# Designing a Two-Helix Binder for an AraC Effector-Binding Domain

The target is an AraC effector-binding domain-containing protein from Bacillaceae, and the binder is a 63-residue minibinder.

Target sequence: MKMNQVEILERDELKLVGFSVNDSLNHIMNNRTVGKLREELFDRKYEVANRKGEGIYLIQIYPDCQWTPDVPYTHIVAAEVTSYGDLPKGMIKHSVPAGRFAKFVHKGPESEIGDTYDVINEYSLRKFDIEYWKDIYALESPNSQIEIYIPVKQDKNRT

Starting binder sequence: NKNEKEAKAFIEKRKQIKKDFKEMLEKGLGKDRELLGYFQNMFLLFRRMPRFVAQVKRLRRRR

Here is the predicted structure of the unmutated complex.
Amino acid sequence: MKMNQVEILERDELKLVGFSVNDSLNHIMNNRTVGKLREELFDRKYEVANRKGEGIYLIQIYPDCQWTPDVPYTHIVAAEVTSYGDLPKGMIKHSVPAGRFAKFVHKGPESEIGDTYDVINEYSLRKFDIEYWKDIYALESPNSQIEIYIPVKQDKNRT
Amino acid sequence: NKNEKEAKAFIEKRKQIKKDFKEMLEKGLGKDRELLGYFQNMFLLFRRMPRFVAQVKRLRRRR
Repeated sequence: MKMNQVEILERDELKLVGFSVNDSLNHIMNNRTVGKLREELFDRKYEVANRKGEGIYLIQIYPDCQWTPDVPYTHIVAAEVTSYGDLPKGMIKHSVPAGRFAKFVHKGPESEIGDTYDVINEYSLRKFDIEYWKDIYALESPNSQIEIYIPVKQDKNRT
Repeated sequence: NKNEKEAKAFIEKRKQIKKDFKEMLEKGLGKDRELLGYFQNMFLLFRRMPRFVAQVKRLRRRR
């Protein structure tokens, strides 16, 4: 099902430095391997050379096969940089190419984010998605907003 | 099948997690760091499992 009023925009390349985990959802939940990555990144943000802005990004990258909770996917929590410098210990770099994205905004607490993903998944089962967190410590506020970007296919008339 | 059973189980699990989170807040435990940490980890399910549920729904429609 395709929504008629989805905001579409162009984004420049997004250069990211942070933590990456490739694992299944079930393994992550049993071992709690990602639960503190946002806080660890926040505590170490001053180690990230050329960091741009104050927010934190979540990238979720899905494999080509049908995803289940036992199939590994990539979970990245990272800060944006203007250019890559030396990487802090345990951090990686990840670039999202410039391109066209559909933008969704989850308004309200992170605890309700599943309702927004229900809408997104009716629109697209994409290769990856991007979340932007302005303040990781305010995500349960009723006024919280999480920006979510998903890639859209370019057509042959892009000029 | 296994994927349909797992998708149904998640729907019920999401309801229970939301209920437990609301009860924690109603009991005035919203500043308990360990409980908040537990629920923030559970919100990972809310991001990822909806994709699995959507895939199962699409496959049922195509059959």

The structures and outcomes below are computed, not measured: they are what a structure prediction model expects, and real binding may differ.

The modelled site combines two kinds of surface. One is largely nonpolar, built from target residues L25, M29, V34, W67 and P69, with Y62 and Y73 nearby. The other carries acidic residues: E110, E131, D115 and D118. The binder lies across both with two helices. Helix 1 contributes E6, R14 and F21, while helix 2 supplies most of the contacts, from Y38 to R58. Each variant below carries one change and is compared with the working design, the best found up to that point.

## 1. R14I

The first change replaced R14, on binder helix 1, with isoleucine. In the starting design, R14 formed a salt bridge with target D118.

This variant was much less likely to bind, by the model, and the starting design remained the working design. The binder could no longer be placed confidently on the target, so there are no new contacts to read. Isoleucine has no charge to offer D118, which probably contributed to the loss.

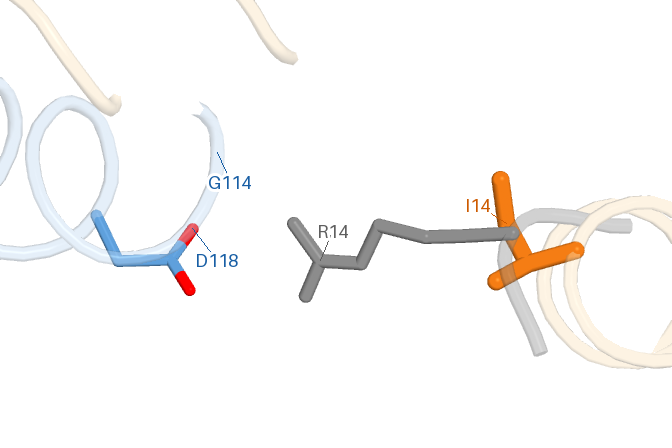
Close-up of R14I, laid onto the earlier design's pose, with target residues G114 and D118; the old side chain is gray, the new one orange and the target blue. In every panel, a dashed line is a polar contact in that particular model; some don't hold up in repeat predictions, and the text doesn't count them.

## 2. F46K

F46, on binder helix 2, rested against target S111. The change put lysine there, exchanging an aromatic ring for a long, charged chain.

By the model, binding became much less likely, and the working design was kept. Again no reliable placement emerged. Lysine gives up the nonpolar ring, a plausible cost, though a single contact with S111 does not explain so large a drop.

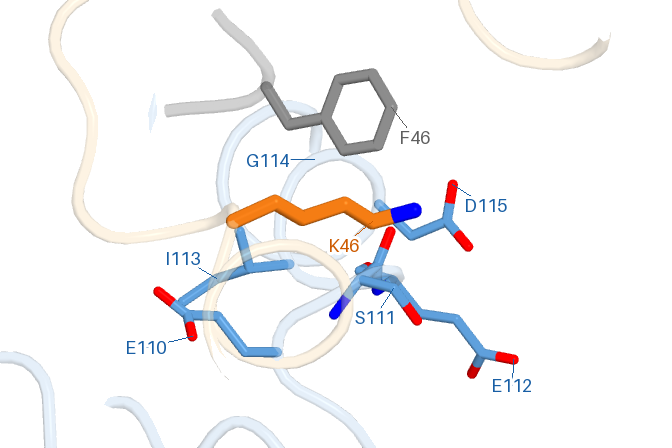
Close-up of F46K, laid onto the earlier design's pose, with target residues including E110, S111 and I113.

## 3. R48L

R48 sat on helix 2 among target residues L25, Q60, W67 and Y73, and its side chain hydrogen-bonded to Q60. The change to leucine removed both the charge and that hydrogen bond.

The model rated this variant more likely to bind, and it became the working design. L48 kept its contacts with L25, W67 and Y73 and added Y62. Elsewhere, binder A54 met target N121, while E6 lost its contact with P69. A nonpolar side chain probably suits these mostly nonpolar and aromatic neighbors better than a charged one.

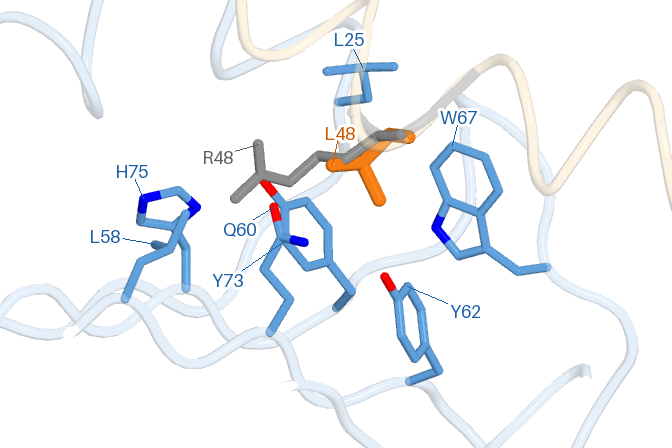
Close-up of R48L, with target residues including L25, Q60, Y62, W67 and Y73.

## 4. N41K

N41, on helix 2, touched target M29 and R32, and its side chain hydrogen-bonded to the backbone of G35. Lysine was substituted, bringing a longer chain and a positive charge.

The result was a variant much less likely to bind, by the model, so the working design stood. No dependable pose remained. One likely problem is the new positive charge close to R32, which is also positive.

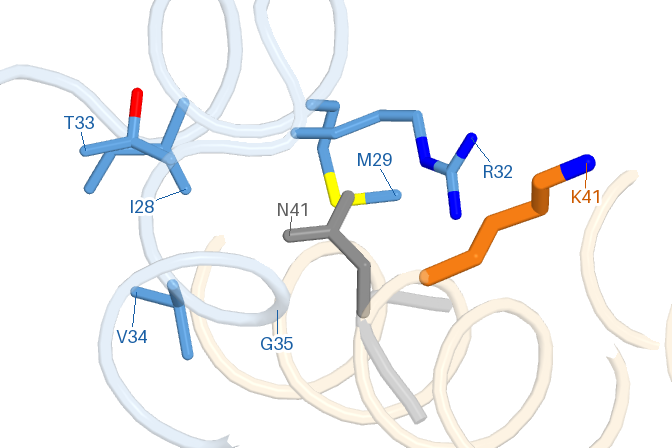
Close-up of N41K, laid onto the earlier design's pose, with target residues including M29, R32 and G35.

## 5. R47Y

R47, on helix 2, formed salt bridges with target E110 and E131. It also lay against L58, Q60, I113 and Y117, with the like-charged R38 close by. Tyrosine took its place.

Predicted binding fell sharply, and the change was not carried forward. The model gave no trustworthy position for the binder. Tyrosine is neutral at this site, so it cannot replace the charge pairing with the two glutamates, which is the likeliest reason.

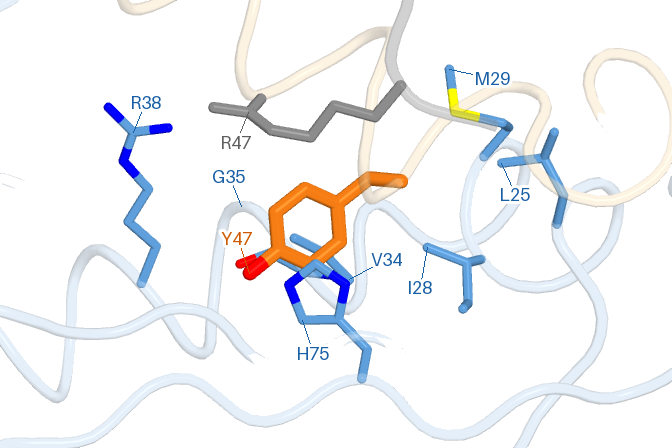
Close-up of R47Y, laid onto the earlier design's pose, with target residues including M29, V34 and R38.

## 6. L48I

This variant returned to position 48, where leucine now touched target L25, Y62, W67 and Y73. The change to isoleucine kept the side chain nonpolar and the same size, altering only its branching.

By the model, the variant was about as likely to bind as the working design, which was left unchanged. I48 kept all four contacts and added Q60. The close chemical similarity of the two residues probably explains the small effect.

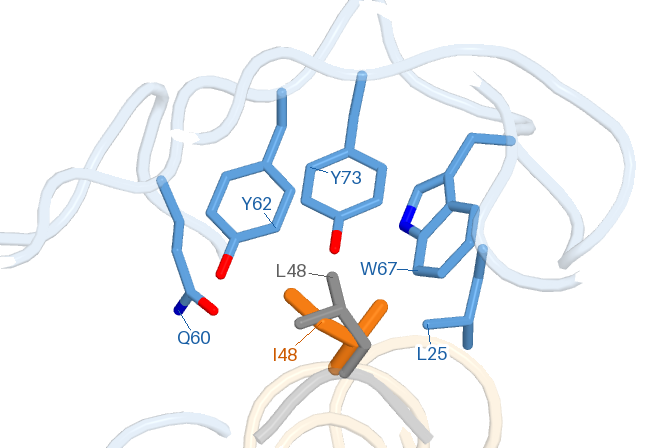
Close-up of L48I, with target residues L25, Q60, Y62, W67 and Y73.

## 7. R14D

In the working design, R14 formed salt bridges with both D115 and D118 of the target and rested on G114. Here aspartate replaced it, reversing the charge.

The model considered this variant much less likely to bind, and the working design was retained. The complex was not predicted with confidence. A negative side chain facing two aspartates would be expected to repel them.

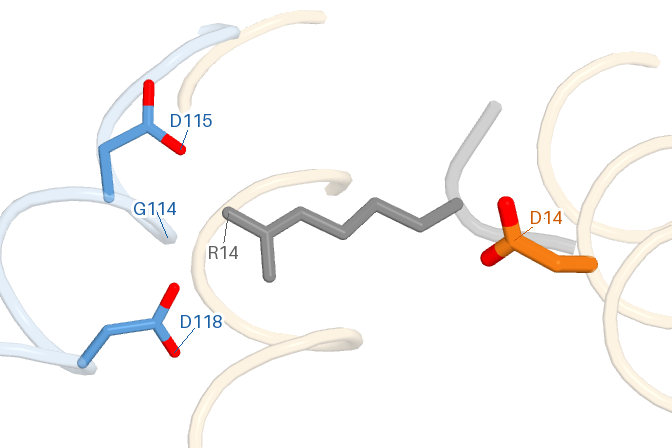
Close-up of R14D, laid onto the earlier design's pose, with target residues G114, D115 and D118.

## 8. R14K

Lysine was next at position 14, facing the same G114, D115 and D118. This change kept the positive charge but altered the group carrying it.

Even so, the variant was much less likely to bind, by the model, and was set aside. The binder shifted on the target and K14 held no steady contact. Binder R33 lost its salt bridge with E39, and L45 lost L25 and M29. Positive charge alone appears insufficient here, but the contacts do not show why the pose moved.

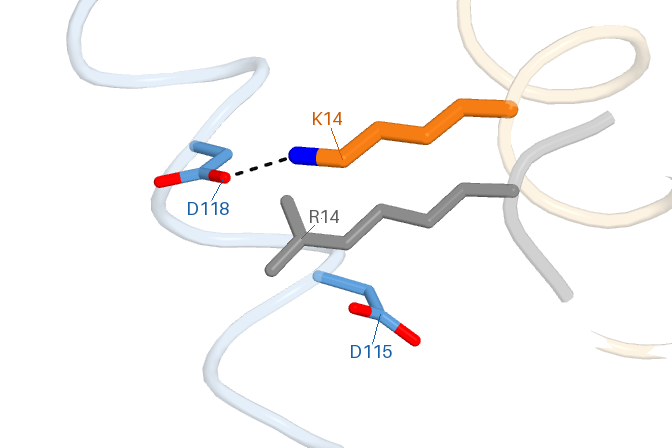
Close-up of R14K, with the old binder laid onto the new pose and target residues D115 and D118 drawn.

## 9. R58V

R58 lies near the end of helix 2. Its side chain hydrogen-bonded to the backbone of target N121 and rested against L125. Valine replaced it, a much shorter, nonpolar residue.

Binding was predicted to be much less likely, leaving the working design in place. No firm pose was found. Valine may be too short to reach L125, although the model's output does not settle the cause.

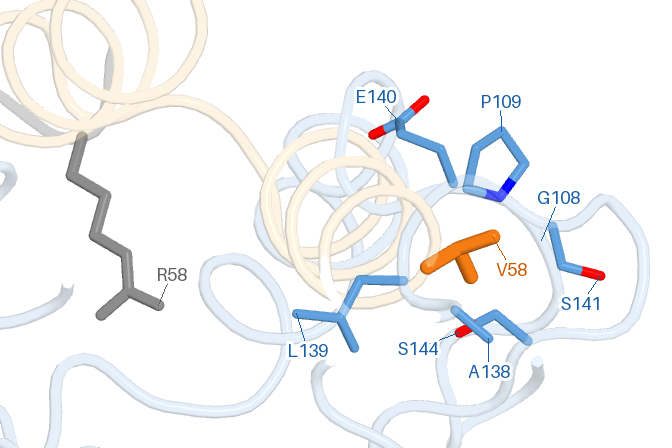
Close-up of R58V, laid onto the earlier design's pose, with target residues including P109, L139 and E140.

## 10. N41F

Position 41 was still asparagine, touching M29 and R32 and hydrogen-bonding through its side chain to the backbone of G35. The change introduced phenylalanine, a large nonpolar ring.

The variant came out much less likely to bind, by the model, and the working design did not change. Its placement was too uncertain to interpret. Phenylalanine's side chain cannot form the hydrogen bond to G35, which may be part of the reason.

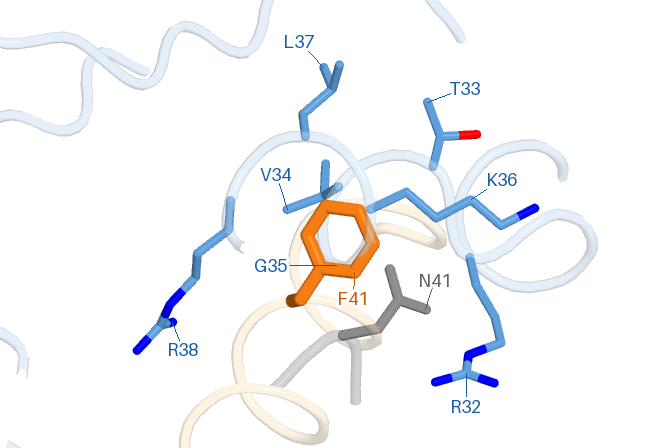
Close-up of N41F, laid onto the earlier design's pose, with target residues including R32, T33 and G35.

## 11. R51Q

R51, on helix 2, rested on target Y62 and L125, and its side chain hydrogen-bonded to the backbone of R126 despite that residue's like charge. Glutamine is shorter and neutral, but still polar.

This variant was less likely to bind, by the model, and was not adopted. Q51 made only slight contact with Y62, N121 and R126, and binder R47 lost its contact with Q60. Glutamine's shorter reach is a probable cause.

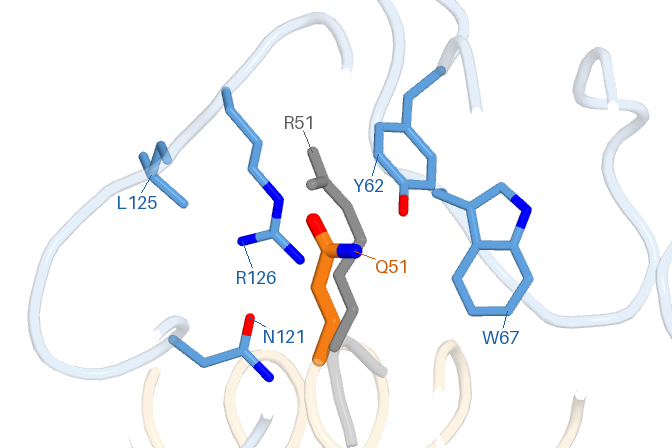
Close-up of R51Q, with target residues Y62, W67, N121, L125 and R126.

## 12. N41H

Histidine was then placed at position 41, where asparagine had contacted M29, R32 and the backbone of G35. It has a ring, as phenylalanine does, but a polar one.

The model found this variant more likely to bind, and it became the working design. The H41 side chain hydrogen-bonded to the backbone of I28 and touched R32 and G35, while binder R33 lost its salt bridge with E39. Histidine probably succeeds by combining a broader surface with the ability to hydrogen-bond.

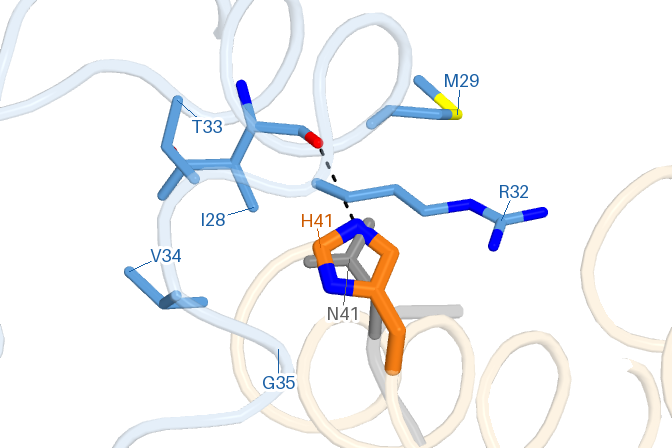
Close-up of N41H, with target residues including I28, R32 and G35.

## 13. R47L

R47 still paired with target E110 and E131 and touched Q60, I113 and Y117. Leucine was substituted, which is nonpolar and uncharged.

Binding became much less likely, by the model, and the working design was kept. The binder again had no reliable position. As with tyrosine, the salt bridges to both glutamates cannot form, and that loss is the likeliest explanation.

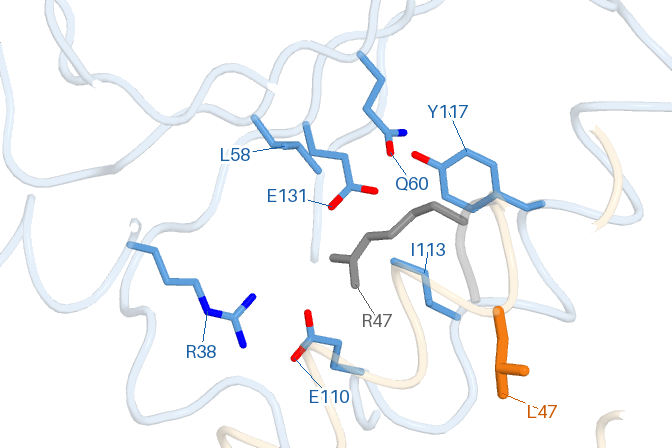
Close-up of R47L, laid onto the earlier design's pose, with target residues including E110, Y117 and E131.

## 14. R51F

At position 51, arginine touched Y62, W67 and L125 of the target and hydrogen-bonded to the backbone of R126. Phenylalanine replaced it, offering an aromatic ring near two others.

By the model, this variant was much less likely to bind, and it was not carried forward. No confident arrangement was predicted. Phenylalanine's side chain cannot hydrogen-bond to R126, a probable contributor.

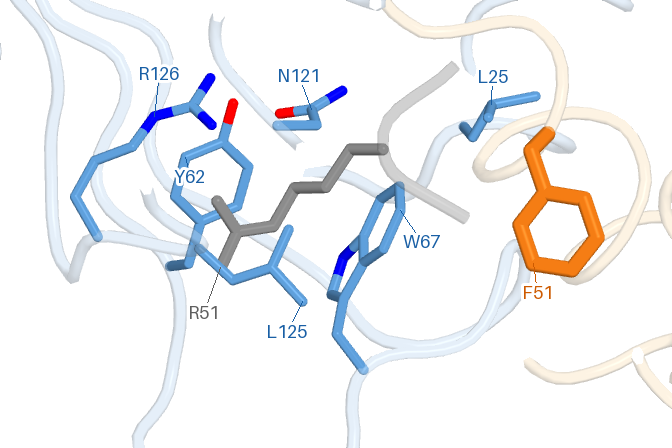
Close-up of R51F, laid onto the earlier design's pose, with target residues including Y62, W67 and R126.

## 15. P50A

P50, within helix 2, rested on target Y117, and its backbone hydrogen-bonded to N121. Alanine is smaller and gives up most of the side chain.

This variant was more likely to bind, by the model, and became the working design. The contact with Y117 disappeared, but the backbone hydrogen bond to N121 remained. Elsewhere, binder F10 reached M29, H41 reached T33 and L44 reached R38, while Y38 lost R32. Alanine generally suits the middle of a helix better than proline, which may explain the gain.

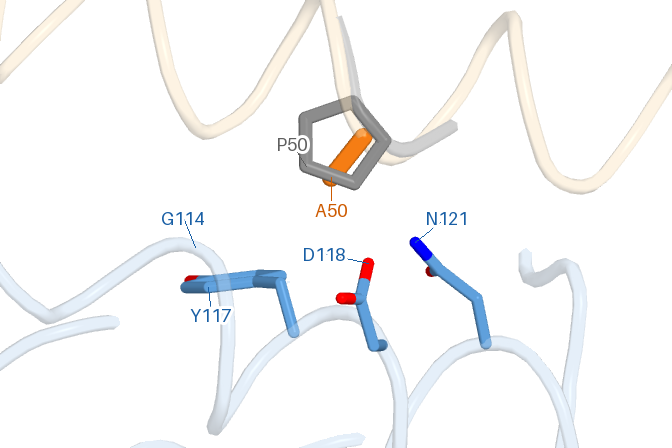
Close-up of P50A, with target residues G114, Y117, D118 and N121.

## 16. R58L

R58 now hydrogen-bonded through its side chain to the backbone of N121 and E122, and rested on L125. Leucine replaced it, nonpolar but longer than valine.

The model judged the variant about as likely to bind as the working design, which was kept. L58 retained L125 and lost both hydrogen bonds. That contact may compensate for the lost polar ones.

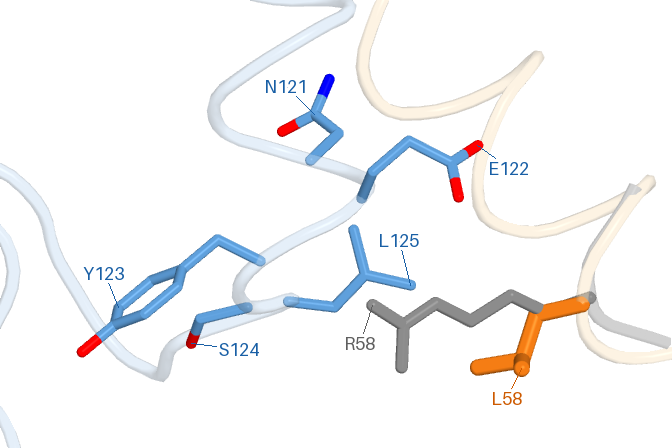
Close-up of R58L, with target residues including N121, E122 and L125.

## The final design

The best design overall was the P50A variant, which carries R48L, N41H and P50A together. By the model, it is much more likely to bind than the starting design.

Final binder sequence: NKNEKEAKAFIEKRKQIKKDFKEMLEKGLGKDRELLGYFQHMFLLFRLMARFVAQVKRLRRRR

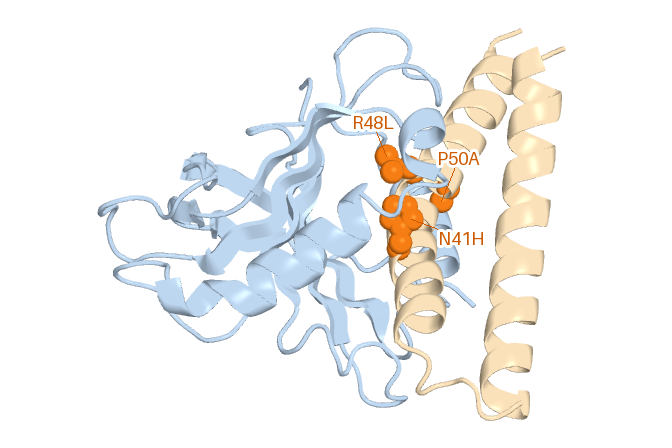
The whole final complex, with the target pale blue, the binder pale orange and the side chains that differ from the start shown as orange spheres.

## What this target wants from a binder

The predictions favor arginine at two positions facing acidic target residues. R47 pairs with E110 and E131, and neither tyrosine nor leucine could stand in. R14 pairs with D115 and D118, and isoleucine, aspartate and even lysine all failed, so charge alone is not enough. Arginine is also favored at 51, near Y62 and the backbone of R126: glutamine weakened predicted binding and phenylalanine did so severely.

Position 48, beside L25, Y62, W67 and Y73, favors a nonpolar side chain, with leucine and isoleucine about equal. Position 41 favors histidine, which is polar and can hydrogen-bond to the target backbone; lysine and phenylalanine are best avoided. At 50, alanine was preferred to proline. Phenylalanine should stay at 46, where only lysine was tried.

Position 58 is less certain. Arginine and leucine scored alike while valine failed, which hints that reach toward L125 matters, but valine and leucine were tested in different working designs. Other modelled contacts, such as F52 against W67 and P69, were never varied, so their importance remains open.